User: Which surface does this antibody Fv cover on its target, an XRE family transcriptional regulator from Corynebacterium?

Target: MTNATHLAGVIPAWEVRHRIQRAREVAGLRQPQLAEAIGVSRATLANVEQGVREPRRGELIAIAFATGVDLQWLETGNAPAGNDPEGGVMVGHQGLEPRTR

Starting design: VH: QVQLQESGPGLVKPSQTLSLTCSFSGFSSSSSYYGFGWIRQPSGKGLEWLAHILGEDYILYNPSLKSRLTISKDTSKNQVSLKITSVTAADTAVYFCAHLGSPYWELDYWGQGTLVTVSS VL: DIQMTQSTSSLSASVGDRVTITCRASQSVVNRVNWYQQKPGKAVKLLIYYASRLQSGVPSRFSGSGSGTDYTLTISSLQQEDFATYFCQQWLSPPLTFGQGTKLEIK

Modelled complex:
Amino acid sequence: MTNATHLAGVIPAWEVRHRIQRAREVAGLRQPQLAEAIGVSRATLANVEQGVREPRRGELIAIAFATGVDLQWLETGNAPAGNDPEGGVMVGHQGLEPRTR
Amino acid sequence: QVQLQESGPGLVKPSQTLSLTCSFSGFSSSSSYYGFGWIRQPSGKGLEWLAHILGEDYILYNPSLKSRLTISKDTSKNQVSLKITSVTAADTAVYFCAHLGSPYWELDYWGQGTLVTVSS
Amino acid sequence: DIQMTQSTSSLSASVGDRVTITCRASQSVVNRVNWYQQKPGKAVKLLIYYASRLQSGVPSRFSGSGSGTDYTLTISSLQQEDFATYFCQQWLSPPLTFGQGTKLEIK
């Protein structure tokens, strides 16, 4: 996806399934590894990443713990309001990195 | 000020159920992440993770003990509880509760621990 | 289960020494390692998270390093208050597992 500003290109929305997949990939985890880390089957995680099943909030919390991504971004696609300077999380759709405290 | 304090029975007879309570305070209600876990340490031995609860009800148990463990959280009382059924002498340990910092599964605040002895 | 092994159970050193404590995972844990300090009668204290990141409030003489299966905690200039037992912990996958501990005794 490119930043297609005013050239009338379509900017597809980031759905939660895309953010979950991106979080896993940036964290350097394969699908079976993340599934094991959060206590679900690989098939369950695959269904969530494919949009077959909606993730529960507890699963999103566990994914955030395992990948290091910000939970608010994972849930909503938006960066945390007001900044979190100690635990700051990458904003927007670009790559994510583990945070320092 | 973050504080965690374990409360337990001290002494439990074999085959009974061990019940532990962790009272917690000082956590910001605006925190984006929270979790609580239980860890134990038998005398002279290492640390063993037992269970954790993320958010309200997302629970993971140590698979080797899963059939005997129940973790729960009562947010209105600021308490996390652990039950261990059918105890034996192998369950004698110091039991710790700890906060799971987000992210990275950091056990960033621990209680001082409570000793539980399983003896006839 | 991923096993964490601290091959040294006890280590003696003098104030001012550089001390290195090692931890080996039974498989690669992709830097998902934390280090803890345990002193008798005190709450366990987190020192290092994500292999190398220093927890707030922990003195800068503590550092962590490693990758794959091999991880280390280093104390660059040992102080009297560093007498304690040190544990590594992996968090790549449940069950979360700890090393057996390394007791640091100050001569």

Expert: The heavy chain lies across the target helix running from Gly58 to Thr67, the light chain meets a second helix at target Glu36 and Ala37, and both reach the target's C-terminal tail. All structures and binding effects described here are predicted rather than measured. Numbering is sequential along each chain, not by an antibody scheme.

User: Is the variant with heavy-chain tyrosine 58 to threonine a stronger or weaker binder than the starting design?

Expert: Weaker, by prediction, so the start remains the running best. In CDR-H2, Tyr58 hydrogen-bonds to the backbone of target Ile38 and rests against Gly58, Glu59 and Ala62. Threonine, in a different pose, keeps only target Gly58 and is probably too short to bridge the two helices.

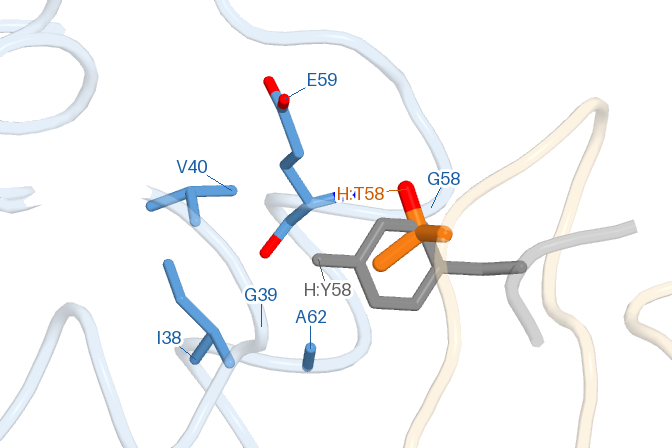
Heavy-chain tyrosine 58 (gray) to threonine (orange), with target residues including Ile38, Gly58, Glu59 and Ala62 in blue. The close-ups each come from a single predicted structure, whose polar contacts are dashed; the description keeps to bonds found in a majority of the models.

User: Suppose we swap heavy-chain tyrosine 104 to glutamate. Would that make a poorer binder?

Expert: No, it is predicted to be about as good, and tyrosine stays. This CDR-H3 position loses hydrogen bonds to the backbones of target Phe65 and Arg99 but still meets Gly68, suggesting those bonds are dispensable.

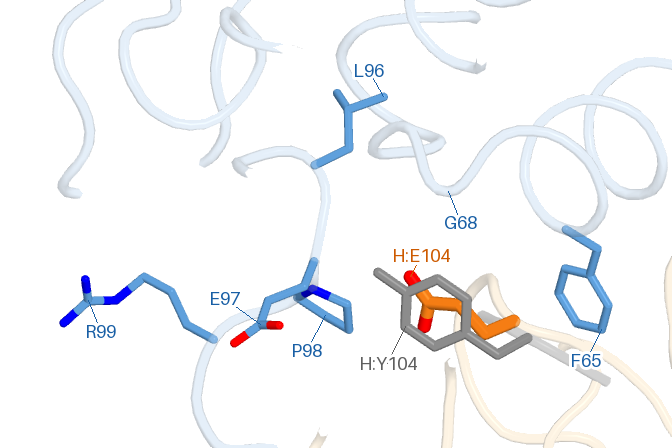
Heavy-chain tyrosine 104 to glutamate, near target Phe65, Gly68 and Arg99.

User: What's the verdict on heavy-chain leucine 54 to tyrosine?

Expert: Unfavourable, with far weaker predicted binding. Leu54 in CDR-H2 nestles against hydrophobic target Ile61, Ala62 and Phe65. Tyrosine may be too bulky there, though the variant cannot be placed reliably enough to tell.

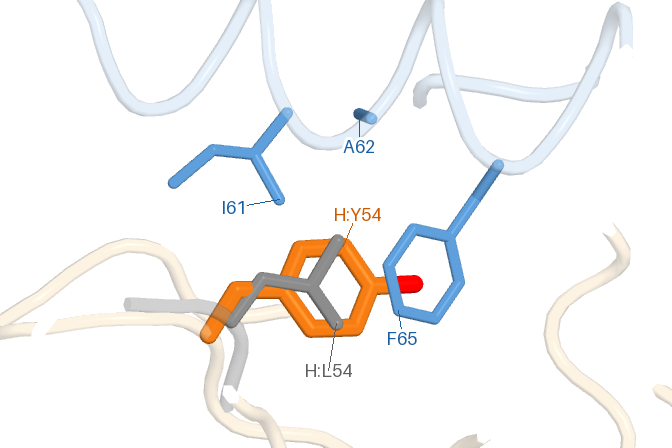
Heavy-chain leucine 54 to tyrosine, overlaid on the earlier pose with target Ile61, Ala62 and Phe65.

User: Compare light-chain leucine 96 to phenylalanine with the running best: which binds more tightly?

Expert: The variant, as modelled, and it becomes the running best. Leu96 in CDR-L3 has no consistent target contact, while phenylalanine just grazes target Ala37. The pose moves too, so the larger ring may help by reseating the antibody.

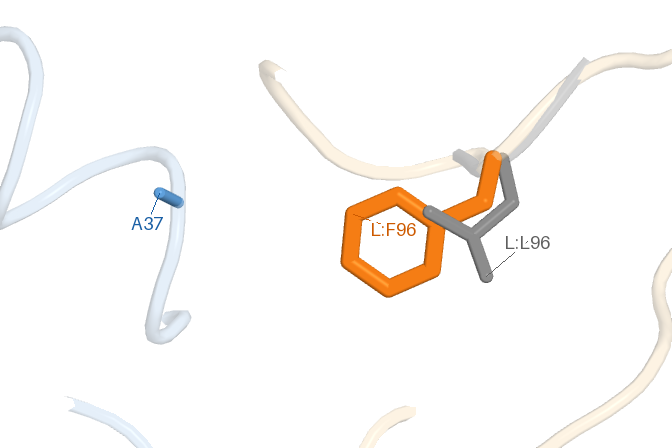
Light-chain leucine 96 to phenylalanine, beside target Ala37.

User: Does the variant with heavy-chain serine 32 to aspartate bind more tightly?

Expert: No, predicted binding is essentially unchanged, so serine stays. Ser32 in CDR-H1 touches target Gly95 and Leu96, hydrogen-bonding to the latter's backbone. In a shifted pose, aspartate forms a salt bridge with target Arg57 instead, for no net gain.

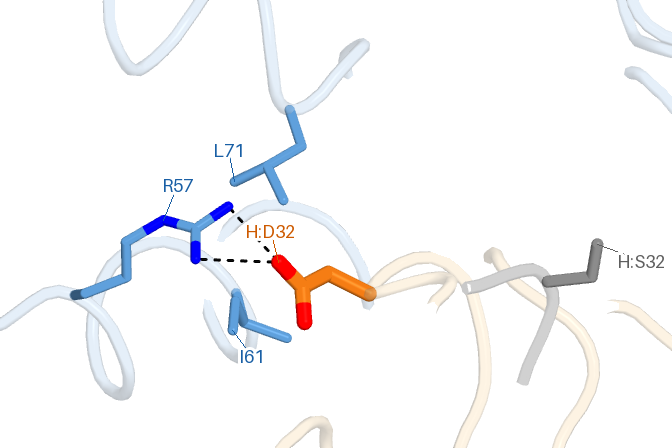
Heavy-chain serine 32 to aspartate, with the old binder overlaid on the new pose near target Arg57, Ile61 and Leu71.

User: Does light-chain arginine 53 to lysine weaken or strengthen the association?

Expert: It is predicted to do neither and isn't kept. The pose moves, but neither the running best's arginine nor the lysine holds a steady target contact from this CDR-L2 position.

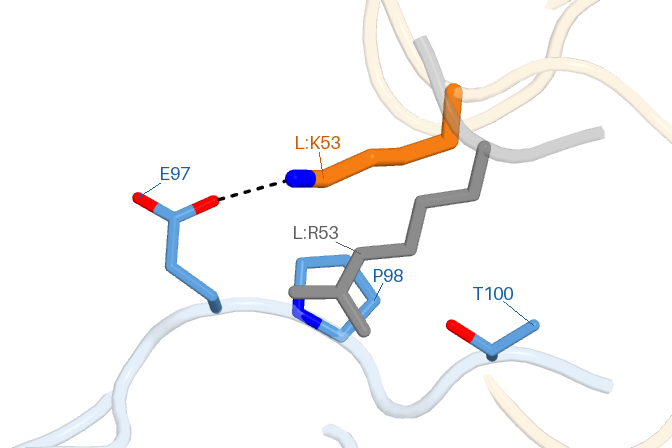
Light-chain arginine 53 to lysine, with target Glu97, Pro98 and Thr100.

User: Does heavy-chain tyrosine 34 to leucine give a stronger or weaker binder?

Expert: A far weaker one, by prediction. In the running best, this CDR-H1 ring lies against target Ile61, Phe65, Leu71 and Gln94. Leucine loses them all, apparently lacking the ring's reach. The shifted pose brings heavy-chain Trp105 onto target Ala62, which doesn't compensate.

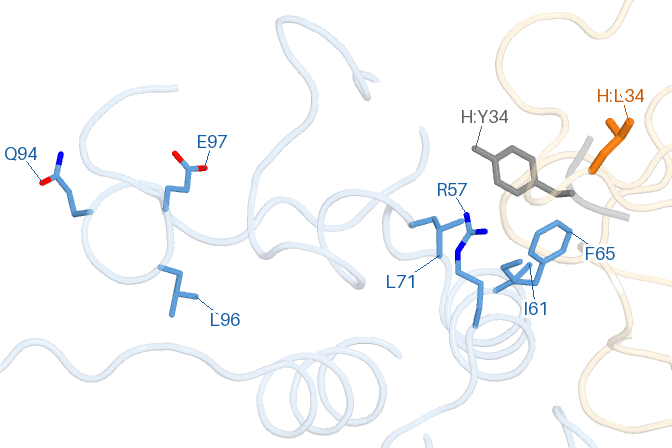
Heavy-chain tyrosine 34 to leucine, with target Ile61, Phe65, Leu71 and Gln94.

User: Suppose we swap heavy-chain phenylalanine 27 to leucine. Would binding suffer?

Expert: No, it is expected to be about as good, and phenylalanine stays. The pose shifts and this CDR-H1 position loses touch with target Leu96, so that tail contact seems to matter little.

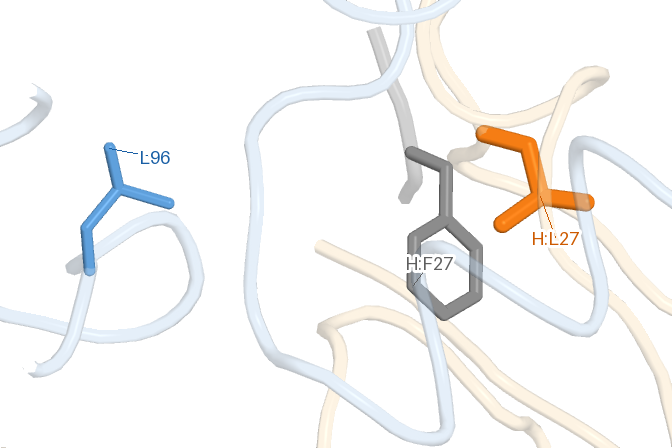
Heavy-chain phenylalanine 27 to leucine, with target Leu96.

User: What's the verdict on heavy-chain serine 32 to glycine?

Expert: Neutral: predicted binding is about the same, and serine stays. Its tail contacts vanish, while in a shifted pose heavy-chain Tyr34 hydrogen-bonds to target Arg57 and heavy-chain Trp105 meets target Ala62. As with aspartate, serine's contacts look replaceable.

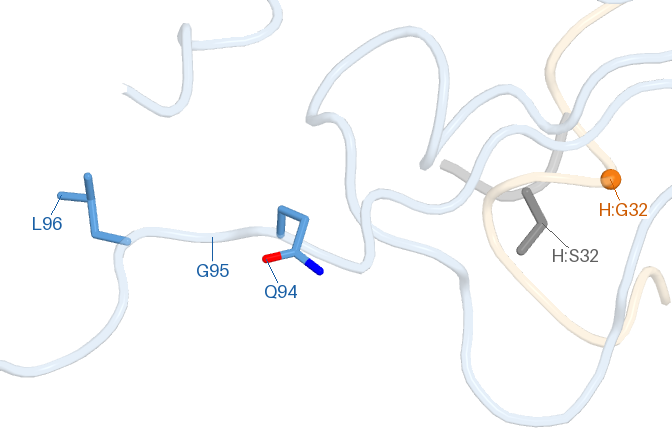
Heavy-chain serine 32 to glycine, with target Gln94, Gly95 and Leu96.

User: Compare heavy-chain tyrosine 104 to leucine with the running best: which binds more tightly?

Expert: Neither; the predictions look equivalent, so tyrosine stays. Both residues lean on target Gly68. As the pose moves, leucine adds a backbone hydrogen bond to target Phe65, currently missing from the running best, without evident benefit.

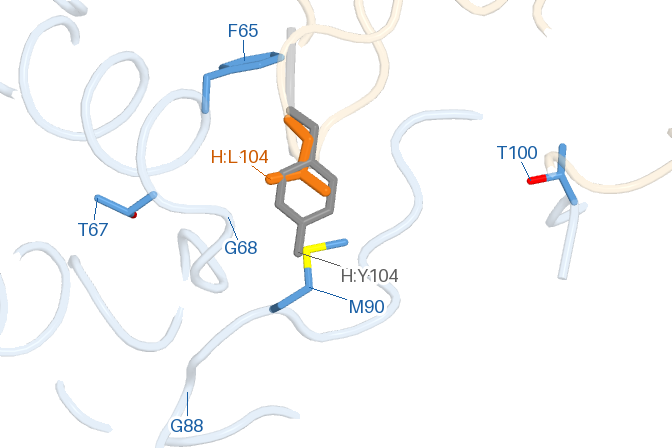
Heavy-chain tyrosine 104 to leucine, near target Phe65, Thr67 and Gly68.

User: Does the variant with light-chain proline 94 to leucine bind more tightly?

Expert: Yes, it is predicted to, and it becomes the running best. Pro94 in CDR-L3 sits against target Ala37, whereas leucine makes a backbone-to-backbone hydrogen bond with target Glu36. Proline has no backbone NH to donate, which may explain part of the difference. The pose also shifts, bringing heavy-chain Trp105 against target Ala62.

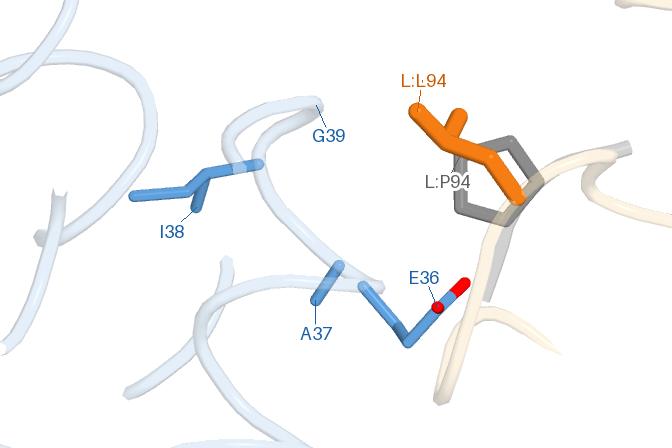
Light-chain proline 94 to leucine, beside target Glu36 and Ala37.

User: Does light-chain leucine 94 to threonine weaken or strengthen the association?

Expert: It weakens the predicted association, so leucine stays. Both make the backbone bond to target Glu36, so the contacts don't explain the drop. A larger, more hydrophobic side chain may suit this spot.

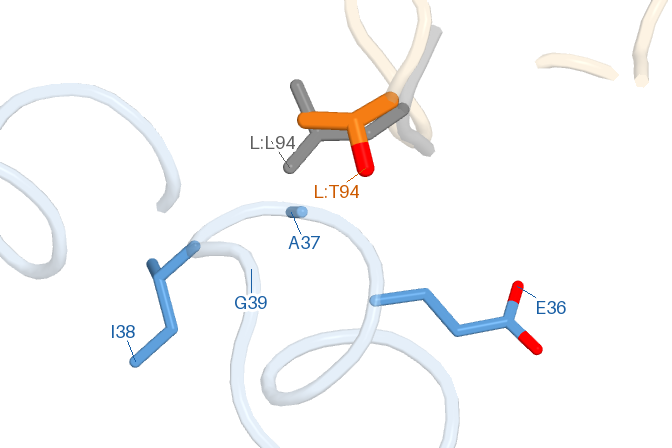
Light-chain leucine 94 to threonine, beside target Glu36 and Ala37.

User: Is the variant with light-chain valine 30 to isoleucine stronger or weaker?

Expert: Stronger, as computed, making it the running best. Val30 in CDR-L1 only brushes target Gln33, and isoleucine lightly reaches target Leu29 as well. Its extra carbon plausibly improves the hydrophobic fit, though these contacts are faint.

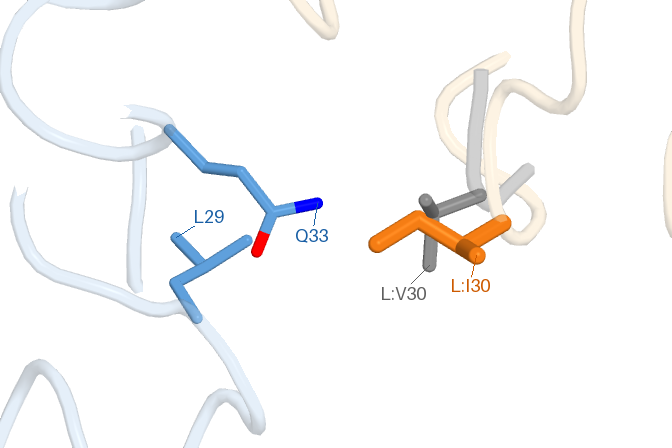
Light-chain valine 30 to isoleucine, with target Leu29 and Gln33.

User: Suppose we swap heavy-chain leucine 54 to lysine. Would that make a poorer binder?

Expert: Yes, a far poorer one by prediction, with no dependable pose. Lysine would bring a charge to where leucine meets target Ile61, Ala62 and Phe65. Together with the tyrosine result, this suggests the patch needs a compact, nonpolar partner.

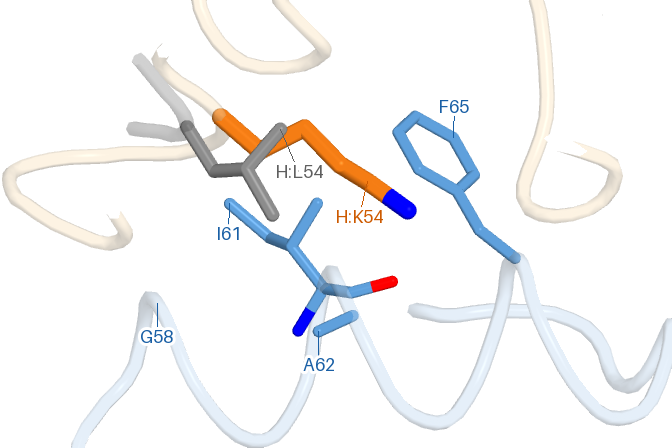
Heavy-chain leucine 54 to lysine, overlaid on the earlier pose with target Ile61, Ala62 and Phe65.

User: What's the verdict on light-chain serine 56 to aspartate?

Expert: Neutral, with similar predicted binding, so it isn't kept. Ser56 in CDR-L2 has no lasting target contact, and aspartate only skims target Arg99. The charges are complementary, but probably too loosely paired to help.

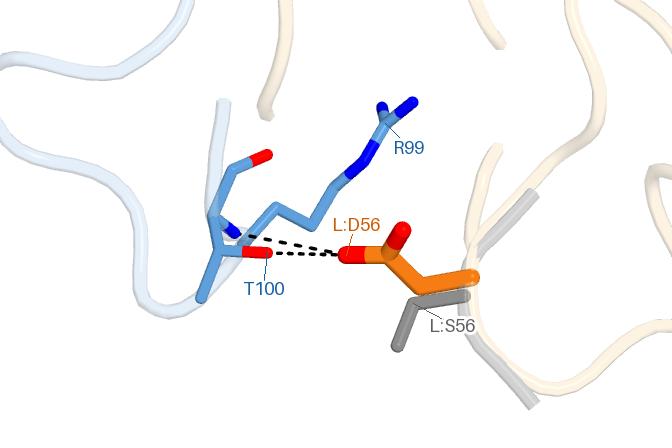
Light-chain serine 56 to aspartate, with target Arg99 and Thr100.

User: Compare heavy-chain tyrosine 104 to glycine with the running best: which binds more tightly?

Expert: The running best, by a wide predicted margin. Tyr104 now has the backbone bond to target Phe65; glycine keeps it but loses target Gly68 and Pro98. As the pose shifts, heavy-chain Ser102 meets target Phe65 and light-chain Leu94 loses a contact it has here with target Ala37. Since glutamate and leucine are tolerated, the loop probably needs a side chain to cover target Gly68 or limit its own flexibility.

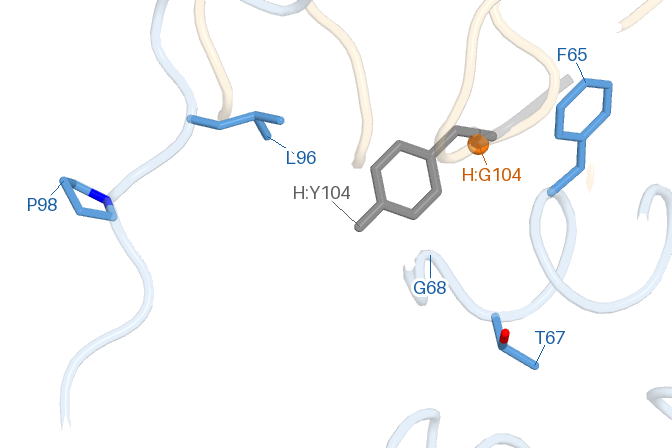
Heavy-chain tyrosine 104 to glycine, with target Phe65, Gly68 and Pro98.

User: Does the variant with heavy-chain tyrosine 104 to phenylalanine bind more tightly?

Expert: No, modelled binding is essentially unchanged, and tyrosine stays. Phenylalanine preserves the contacts with target Phe65, Gly68 and Pro98, so the hydroxyl seems unnecessary. Target Arg101 gains a salt bridge to heavy-chain Glu106, plus packing and a hydrogen bond with light-chain Tyr49, to no apparent advantage.

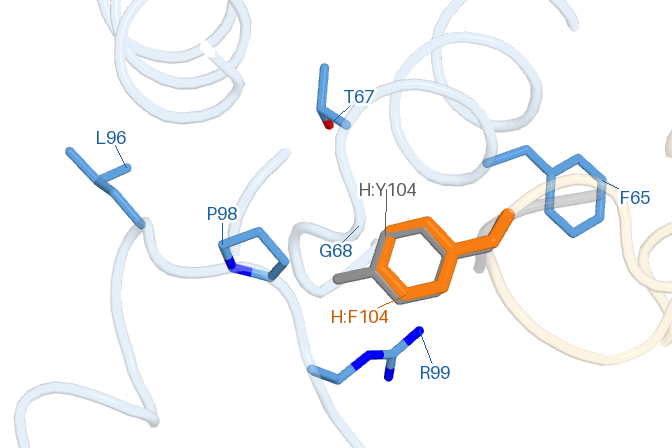
Heavy-chain tyrosine 104 to phenylalanine, with target Phe65, Gly68 and Pro98.

User: Does light-chain serine 93 to leucine weaken or strengthen the association?

Expert: It is predicted to weaken it greatly. Ser93 in CDR-L3 rests on target Glu36. Leucine also reaches target Gln33, and heavy-chain Ser102 meets target Phe65, but light-chain Leu94 loses its backbone bond to target Glu36. The added bulk may push the loop out of position.

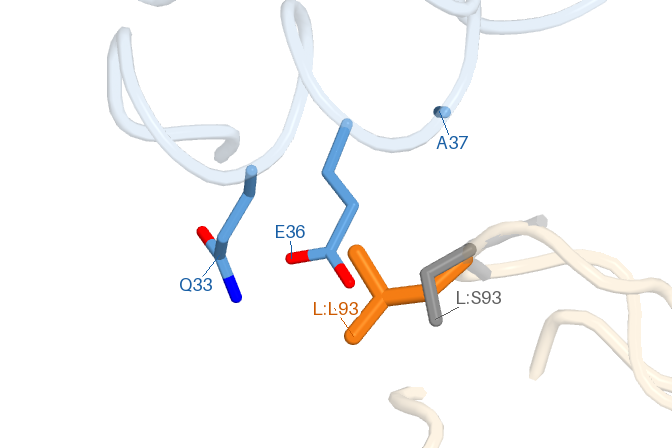
Light-chain serine 93 to leucine, with target Gln33, Glu36 and Ala37.

User: Which design comes out best overall?

Expert: The one carrying three light-chain swaps: leucine 96 to phenylalanine, proline 94 to leucine and valine 30 to isoleucine. It is predicted to bind far better than the start, with a confidently modelled interface.

Final design: VH: QVQLQESGPGLVKPSQTLSLTCSFSGFSSSSSYYGFGWIRQPSGKGLEWLAHILGEDYILYNPSLKSRLTISKDTSKNQVSLKITSVTAADTAVYFCAHLGSPYWELDYWGQGTLVTVSS VL: DIQMTQSTSSLSASVGDRVTITCRASQSVINRVNWYQQKPGKAVKLLIYYASRLQSGVPSRFSGSGSGTDYTLTISSLQQEDFATYFCQQWLSLPFTFGQGTKLEIK

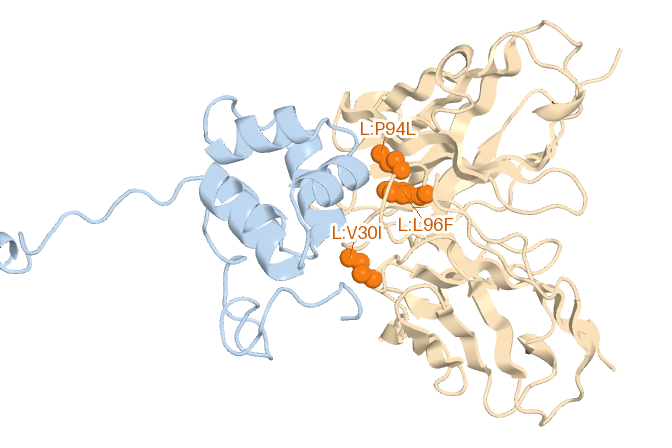
The whole final complex, with the target pale blue, the binder pale orange and side chains that differ from the start as orange spheres.

User: What does this target want from a binder?

Expert: The predictions favour hydrophobic cover over target Ile61, Ala62 and Phe65, with compact Leu54 and aromatic Tyr34 on the heavy chain, alongside its untested Leu100 and Trp105. They also favour heavy-chain Tyr58 reaching the backbone of target Ile38, and a side chain, not necessarily aromatic, at heavy-chain 104 against target Gly68.

On the light chain, they favour small Ser93 beside Leu94, whose backbone bonds to target Glu36, and the larger hydrophobic residues Phe96 and Ile30. Gaining or losing contacts with the target's tail generally makes little predicted difference.

They argue against bulk or charge at heavy-chain 54, shorter replacements for the tyrosines at heavy-chain 34 and 58, glycine at heavy-chain 104, bulk at light-chain 93, and proline or threonine at light-chain 94.